# Minibinder variants against a Paenibacillus SGNH/GDSL hydrolase family protein

Target sequence: MLGYAALGDSITYGLNASAADRAYHSRVVSMLAAKGVKAKRTVLARPGWTSADLAEALSVDPGRLRAASTVSVWIGGVDLIHAGVDALQGVGISVEARMHQYSRRLAAILQMIRTIGSFDVICCTQYNPYPNSPLAVQGVSMLNQEIQKQAERVGCRIAPVDQWFAGQEARLIDGYRSGTVEEVYRGITAVHPNEKGHAVIAAGLFPLVYAGMVRLQ

Starting binder sequence: SYKHLLEAIEYFSGYDDPKSKKLVLHMYAKAHPKEYKKKKKEILKKIRENFGEKGYKEVMELFNKAMAND

In silico complex, binder last:
């Protein structure tokens, strides 16, 4: 039996997907089954996890990946939010420096996965929930540059989720309004995909996951 | 695998990042406990060679604390 492990934060945990079986990774496994491929699903994700949190969880229990054949990694959005909030409060180091720190944590995660076993690894870029904010555009661009860099260095495949969501944010993000960071000041945190968003993520991920699993057979 | 551990040690030798260095070592010891025990002297030698004496002490302090909590 093959396995698909999804590593991440609240998005991978499945917030706003209405149910756990409607999250993108559940949809990918259903699509595999429709093609005659049975895959065990493993989820290692919690709301609010940074790259450091995911790396620590993996280092404590690498056995979580034992059944996997393909691993997807979706982490870094919380790291960027923390960097942006600290910058607005005049605390800590620059957002750019924080993204370099994120890059090293992502490198550690990817190296840890390769050390645990032989996996087909997919790194996900991040969509921008605030496409009408130049600061958010810049921040997400820095984050995705680090994801691209580390995926290329290690030889991981990239799921270009930011490209799948570009121009589609209002349809794919739960509670989306103006796509501006000013909404955060009003207590509006529309950052998670809705049902259609999870379906789009699964539709993009499926051919990558399926191709990797066919190669392993 | 041990080869991937050595690659990670070499990669992180260029950074002042004891937490990342500890994470890689901690995970290897947890994922491959028999191989870690067998190769422990060699691994610690590689860590000292790549990270220097100060880096070695920093990493081993964090690593030993993590293993004690496991």
């Amino acid at each position: 039996m093959l396995g698909y492990a999804a590593l991440g934060d609240s998005i991978t945990y499945g917030l706003n997907a209405s149910a756990a079986d409607r999250a993108y990774h559940s949809r990918v496994v259903s699509m595999l089954a429709a093609k005659g491929v049975k895959a065990k699903r493993t989820v290692l994700a919690r709301p609010g996890w940074t790259s450091a949190d995911l790396a620590e969880a993996l280092s404590v229990d690498p056995g979580r990946l034992r059944a996997a054949s393909t691993v997807s990694v979706w982490i870094g959005g919380v790291d960027l939010i923390h960097a942006g909030v600290d910058a607005l409060q005049g605390v800590g180091i620059s957002v750019e420096a924080r993204m370099h720190q994120y890059s090293r944590r992502l490198a550690a995660i990817l190296q840890m996965i390769r050390t645990i076993g032989s996996f087909d690894v997919i790194c996900c870029t991040q969509y921008n929930p605030y496409p009408n904010s130049p600061l958010a555009v810049q921040g997400v661009s820095m984050l995705n540059q680090e994801i691209q860099k580390q995926a290329e260095r290690v030889g991981c495949r990239i799921a270009p989720v930011d490209q799948w969501f570009a121009g589609q944010e209002a349809r794919l993000i739960d509670g989306y309004r103006s796509g501006t960071v000013e909404e955060v000041y009003r207590g509006i945190t529309a950052v998670h995909p809705n049902e259609k968003g999870h379906a789009v993520i699964a539709a993009g991920l499926f051919p990558l996951v399926y191709a990797g699993m066919v190669r392993l057979q | 695998s041990y080869k991937h551990l050595l690659e990670a040690i070499e990669y992180f030798s260029g950074y002042d990042d004891p937490k990342s260095k500890k994470l890689v070592l901690h995970m290897y010891a947890k994922a491959h406990p028999k191989e870690y025990k067998k190769k422990k002297k060699e691994i610690l030698k590689k860590i000292r060679e790549n990270f220097g004496e100060k880096g070695y002490k920093e990493v081993m302090e964090l690593f030993n604390k993590a293993m004690a909590n496991d």

All structures and binding outcomes here are computed predictions, and none has been measured experimentally.

## 1. S1A and M27A

With S1A and M27A, the modelled interface improves greatly over the starting design. In binder helix 2, M27 lies against target S59, P62, M112, T115 and I116; alanine keeps only S59, M112 and I116. The smaller residue may let the helix settle closer, since binder L23 now reaches target M112, A31 reaches I116, and K30 hydrogen-bonds to the V60 backbone. At the N-terminus, A1 trades a backbone hydrogen bond with target T115 for packing. This variant becomes the reference.

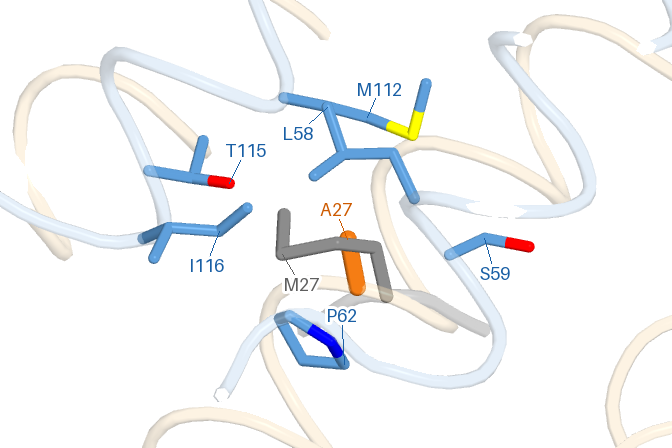
M27A (old side chain gray, new orange) among target residues in blue, including S59, M112 and I116. In every panel, a dashed line is a polar contact in that particular model; some don't hold up in repeat predictions, and the text doesn't count them.

## 2. Y15F and K39Y

The modelled interaction gets stronger with Y15F and K39Y. Binder position 15, in helix 1, rests on target R104 with or without its hydroxyl, so a plain ring seems sufficient. Position 39, in helix 3, has no steady target contact either way. The contacts do not explain the gain, but both substitutions enter the reference.

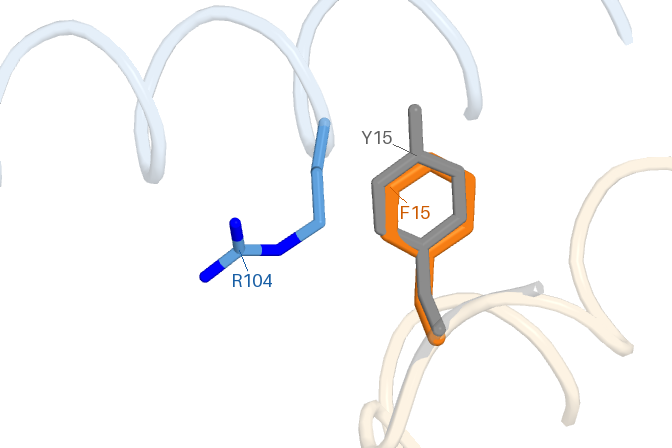
Y15F beside target R104.

## 3. S20D and Y56F

Combining S20D with Y56F weakens the modelled interaction. In binder helix 2, D20 replaces serine's hydrogen bond to target R105 with a salt bridge and packing. Nearby binder D17, however, loses its salt bridge to target R104, which may offset this. Binder position 56, in helix 4, stays out of steady contact. The reference is unchanged.

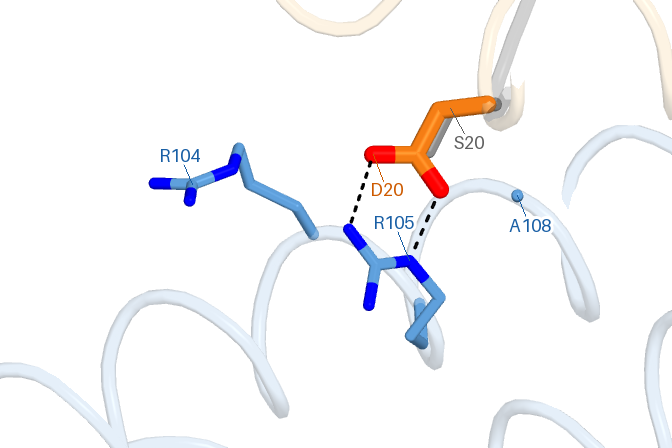
S20D with target R104, R105 and A108.

## 4. Y2F and S20D

When Y2F accompanies S20D, the modelled interface deteriorates. Binder D20 again pairs with target R105 while D17 lets go of R104. Position 2 has no steady contact, but further along helix 1, Y11 moves its hydrogen bond from target Q150 to R153, and F12 shifts from A107 toward Q111. Neither substitution is kept.

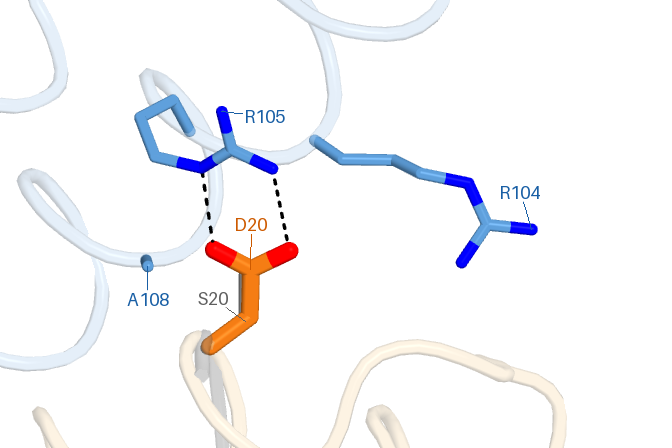
S20D near target R104 and R105.

## 5. A8E and F15M

A8E with F15M makes the modelled interaction much weaker. Binder A8 sits against target Q111; glutamate adds a hydrogen bond there and a salt bridge to R114. M15 still touches target R104, though without a flat ring to lay against the arginine. Crowding at position 8 or loss of that ring could outweigh the new polar contacts. The reference stands.

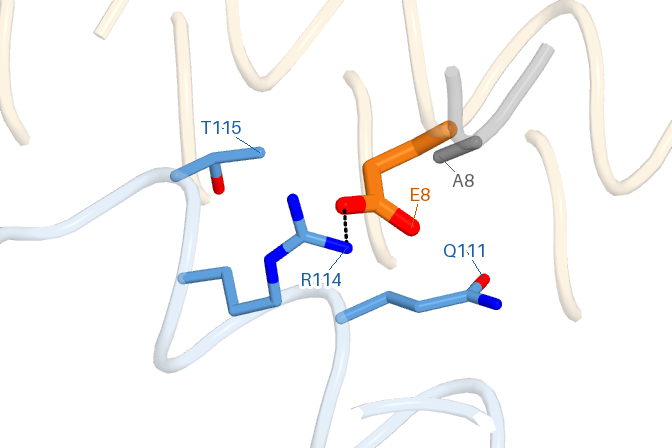
A8E with target Q111, R114 and T115.

## 6. A31V and D70S

The modelled interface deteriorates sharply with A31V and D70S. At the end of binder helix 2, valine meets the same target residues as alanine, P62 and I116, while binder H26 and A27 lose their hydrogen bond and packing, respectively, with S59. The branched side chain may displace the helix. D70S removes only a marginal contact between the binder's C-terminus and target V60. Both are discarded.

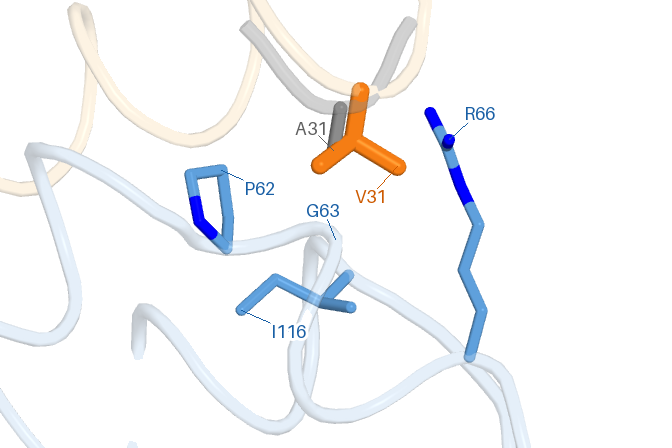
A31V beside target P62 and I116.

## 7. H4R and Y11M

H4R and Y11M together give a weaker modelled interaction. Binder R4 still lies on target R114 and T115, but loses histidine's hydrogen bond to the R114 backbone and brings like charges together. M11 retains target R153 and picks up Q111, giving up tyrosine's packing on A107 and hydrogen bond to Q150. Either change in helix 1 could be responsible, and neither is adopted.

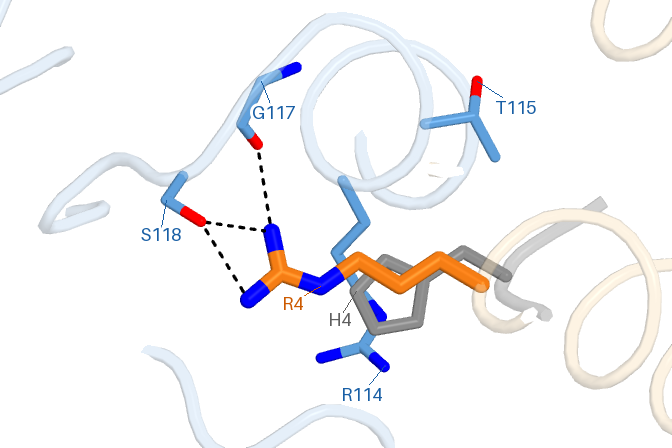
H4R next to target R114 and T115.

## 8. F12L and D17L

With F12L and D17L, the modelled interaction gets far weaker. Binder F12 covers target A107 and A108, whose small side chains leave room for a ring, whereas leucine makes no steady contact. In the following loop, L17 touches target R104 but cannot reproduce aspartate's salt bridges to R104 and R105. Lost surface coverage and lost charge pairing probably both matter. The reference stays.

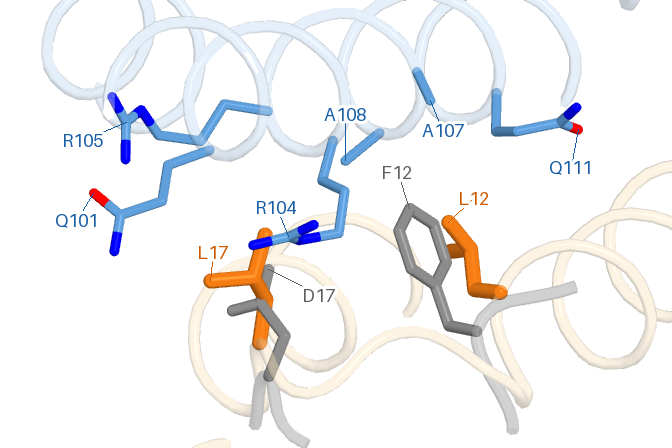
D17L and F12L with target R104, R105, A107 and A108.

## 9. A1S and H4N

A1S and H4N leave the modelled interface essentially unchanged. Binder S1 regains its backbone hydrogen bond to target T115. N4 preserves histidine's contacts with target R114 and T115 and adds a hydrogen bond to R114, while binder Y11 loses its bond to Q150. These gains and losses may cancel, and the reference is retained.

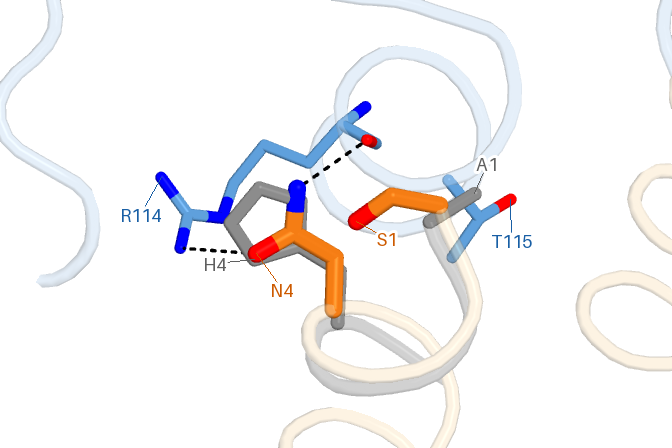
H4N and A1S beside target R114 and T115.

## 10. A8L and F12Y

Introducing A8L and F12Y makes the modelled interface deteriorate markedly. Although larger, binder L8 only grazes target Q111 and T115, and Y12 only skims A107, A108 and Q111. Binder Y11 also loses target A107 and Q150, and F15 loses R104. The added bulk plausibly lifts helix 1 off the target. The pair is dropped.

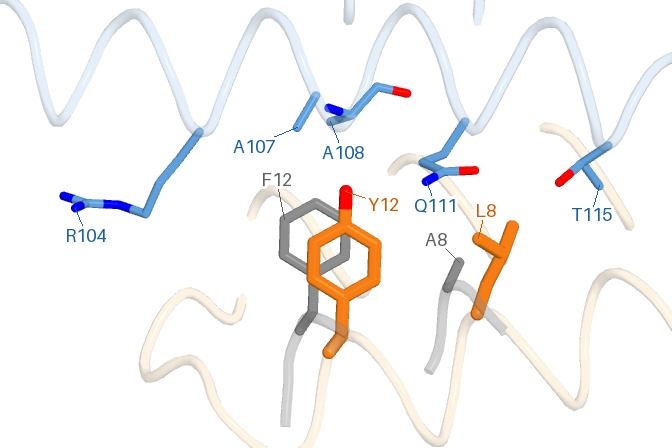
F12Y and A8L facing target A107, A108, Q111 and T115.

## 11. V24Y and A27I

The modelled interaction is far weaker with V24Y and A27I, and the binder has no reliable predicted placement. In the reference, binder V24 lightly touches target A108, Q111, M112 and T115, and A27 sits on S59 and M112. Enlarging both probably overfills this face of helix 2, although there are no dependable new contacts to check. The reference holds.

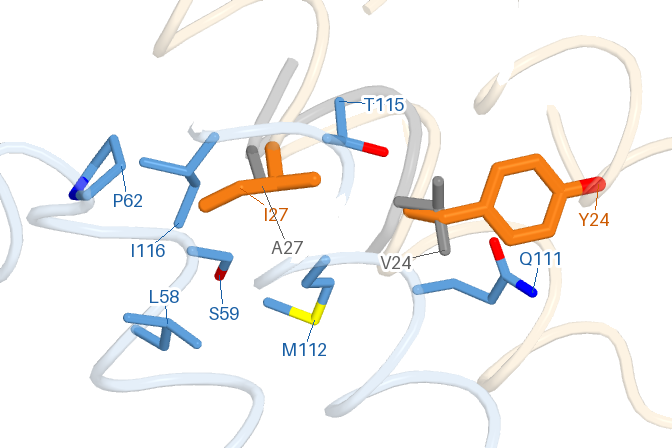
A27I and V24Y with target residues including S59, Q111, M112 and T115.

## 12. A27V and A31R

Under A27V and A31R, the modelled interface deteriorates severely. Binder V27 adds target T115 and I116 to alanine's contacts, and R31 keeps P62 and I116 while hydrogen-bonding to the I116 backbone. Yet binder H26 loses its hold on target S59 and V60. Larger residues here appear to gain local contacts at the expense of the helix's overall fit. Neither is carried forward.

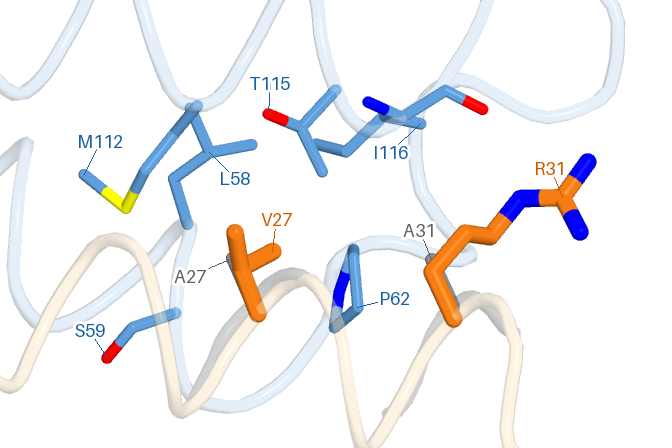
A27V and A31R near target S59, P62, M112 and I116.

## 13. S20D and K21A

Pairing S20D with K21A strengthens the modelled interaction. Binder D20 forms a salt bridge to target R105 and nestles against R104, R105 and A108. Unlike in variants 3 and 4, binder D17 keeps its bridge to R104, and F12 also gains contact with that arginine. Position 21 has no steady target contact, but removing its positive charge may help the aspartates engage the arginines. Neither substitution is tested alone, and both join the reference.

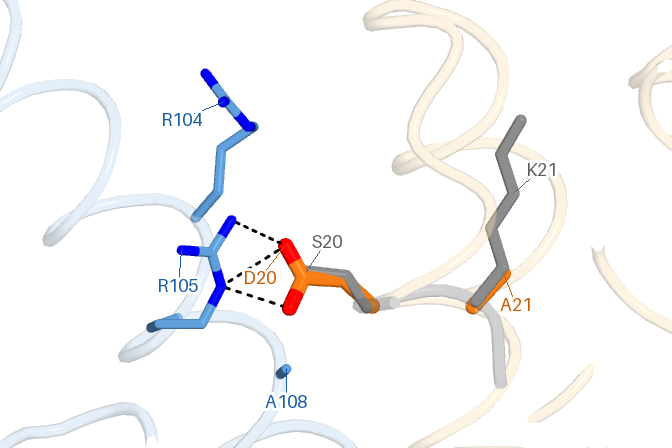
S20D, made alongside K21A, with target R104, R105 and A108.

## 14. H4N and K30M

H4N plus K30M yields a weaker modelled interaction. Binder N4 gains hydrogen bonds to target R114 but leaves T115. In helix 2, M30 keeps target P62 and loses V60, including the backbone hydrogen bond lysine makes. Binder D17 also loses its salt bridge to target R104. Since H4N is tolerated in variant 9, K30M is the likelier cause, though this is not isolated. The reference remains variant 13.

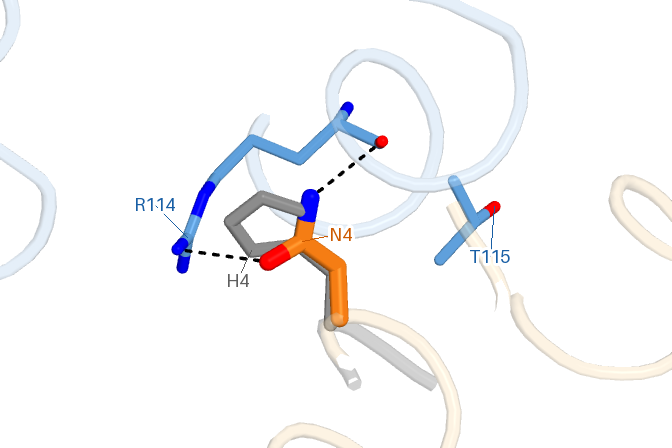
H4N against target R114 and T115.

## 15. Y11E and F15Y

The modelled interface deteriorates with Y11E and F15Y. Binder E11 forms a salt bridge to target R153 and a hydrogen bond to Q111, but surrenders tyrosine's packing on A107 and R153 and its bond to Q150. Y15 rests on target R104 as phenylalanine does. Charge pairing may be a poor replacement for the ring at position 11, although the restored hydroxyl at 15 could contribute. Both are set aside.

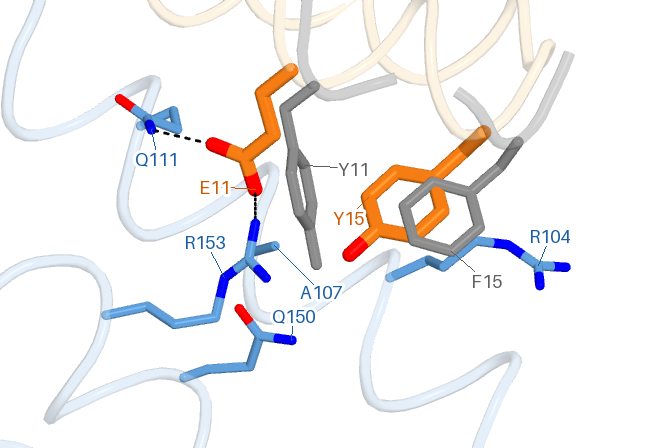
Y11E and F15Y with target R104, A107, Q111, Q150 and R153.

## 16. Y11F and Y28E

Y11F with Y28E leaves the modelled interaction much weaker, with no dependable binding geometry. Y11F removes the hydroxyl that can bond to target Q150, and Y28E replaces the helix 2 ring lying on target T115 with a charged group. Their separate effects cannot be resolved, and the reference is unchanged.

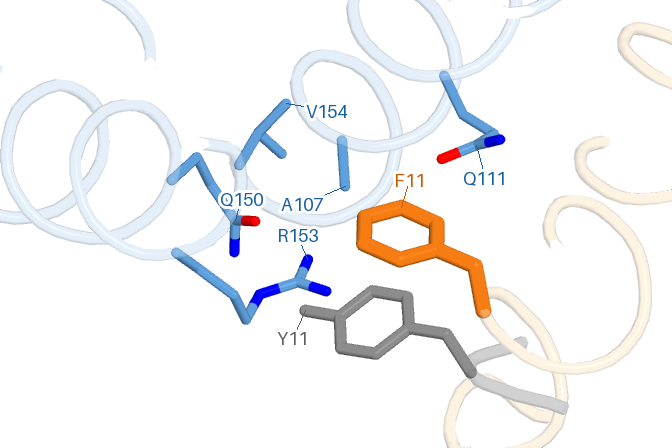
Y11F among target A107, Q150 and R153.

## The final design

Variant 13 is the best overall, carrying S1A, Y15F, S20D, K21A, M27A and K39Y. Its interface is confidently predicted, and its modelled interaction is much stronger than the starting design's.

Final binder sequence: AYKHLLEAIEYFSGFDDPKDAKLVLHAYAKAHPKEYKKYKKEILKKIRENFGEKGYKEVMELFNKAMAND

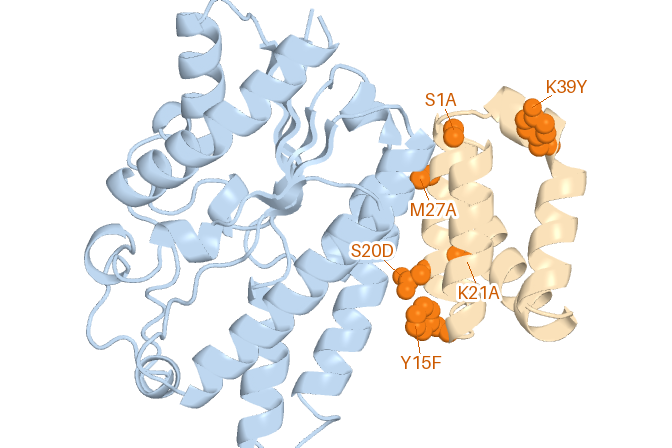
The final complex, with the target pale blue, the binder pale orange and side chains that differ from the start as orange spheres.

## What this target wants from a binder

Because substitutions come in pairs, preferences at single positions are inferences. Along binder helix 1, the predictions favor alanine at 8 against target Q111, followed by aromatic rings: Y11 on A107 and R153 with a hydrogen bond to Q150, F12 over A107 and A108, and F15 on R104. Histidine, or possibly asparagine, suits position 4 beside target R114.

Target R104 and R105 favor acidic partners at binder positions 17 and 20, although D20 accompanies a predicted gain only alongside K21A, with D17's salt bridges intact.

In helix 2, the predictions favor alanine at 27 and 31, facing target M112, I116 and P62, with L23 and V24 on M112 and Y28 on T115. Around them, binder K22 pairs with target E56, H26 hydrogen-bonds to S59, and K30 and H32 bond to the target backbone.

The predictions argue against added bulk at binder positions 8, 24, 27 and 31, against replacing Y11, F12 or Y28, and against removing the charge at 17. A new salt bridge or hydrogen bond is no assurance of stronger predicted binding when it comes with a loss of fit elsewhere.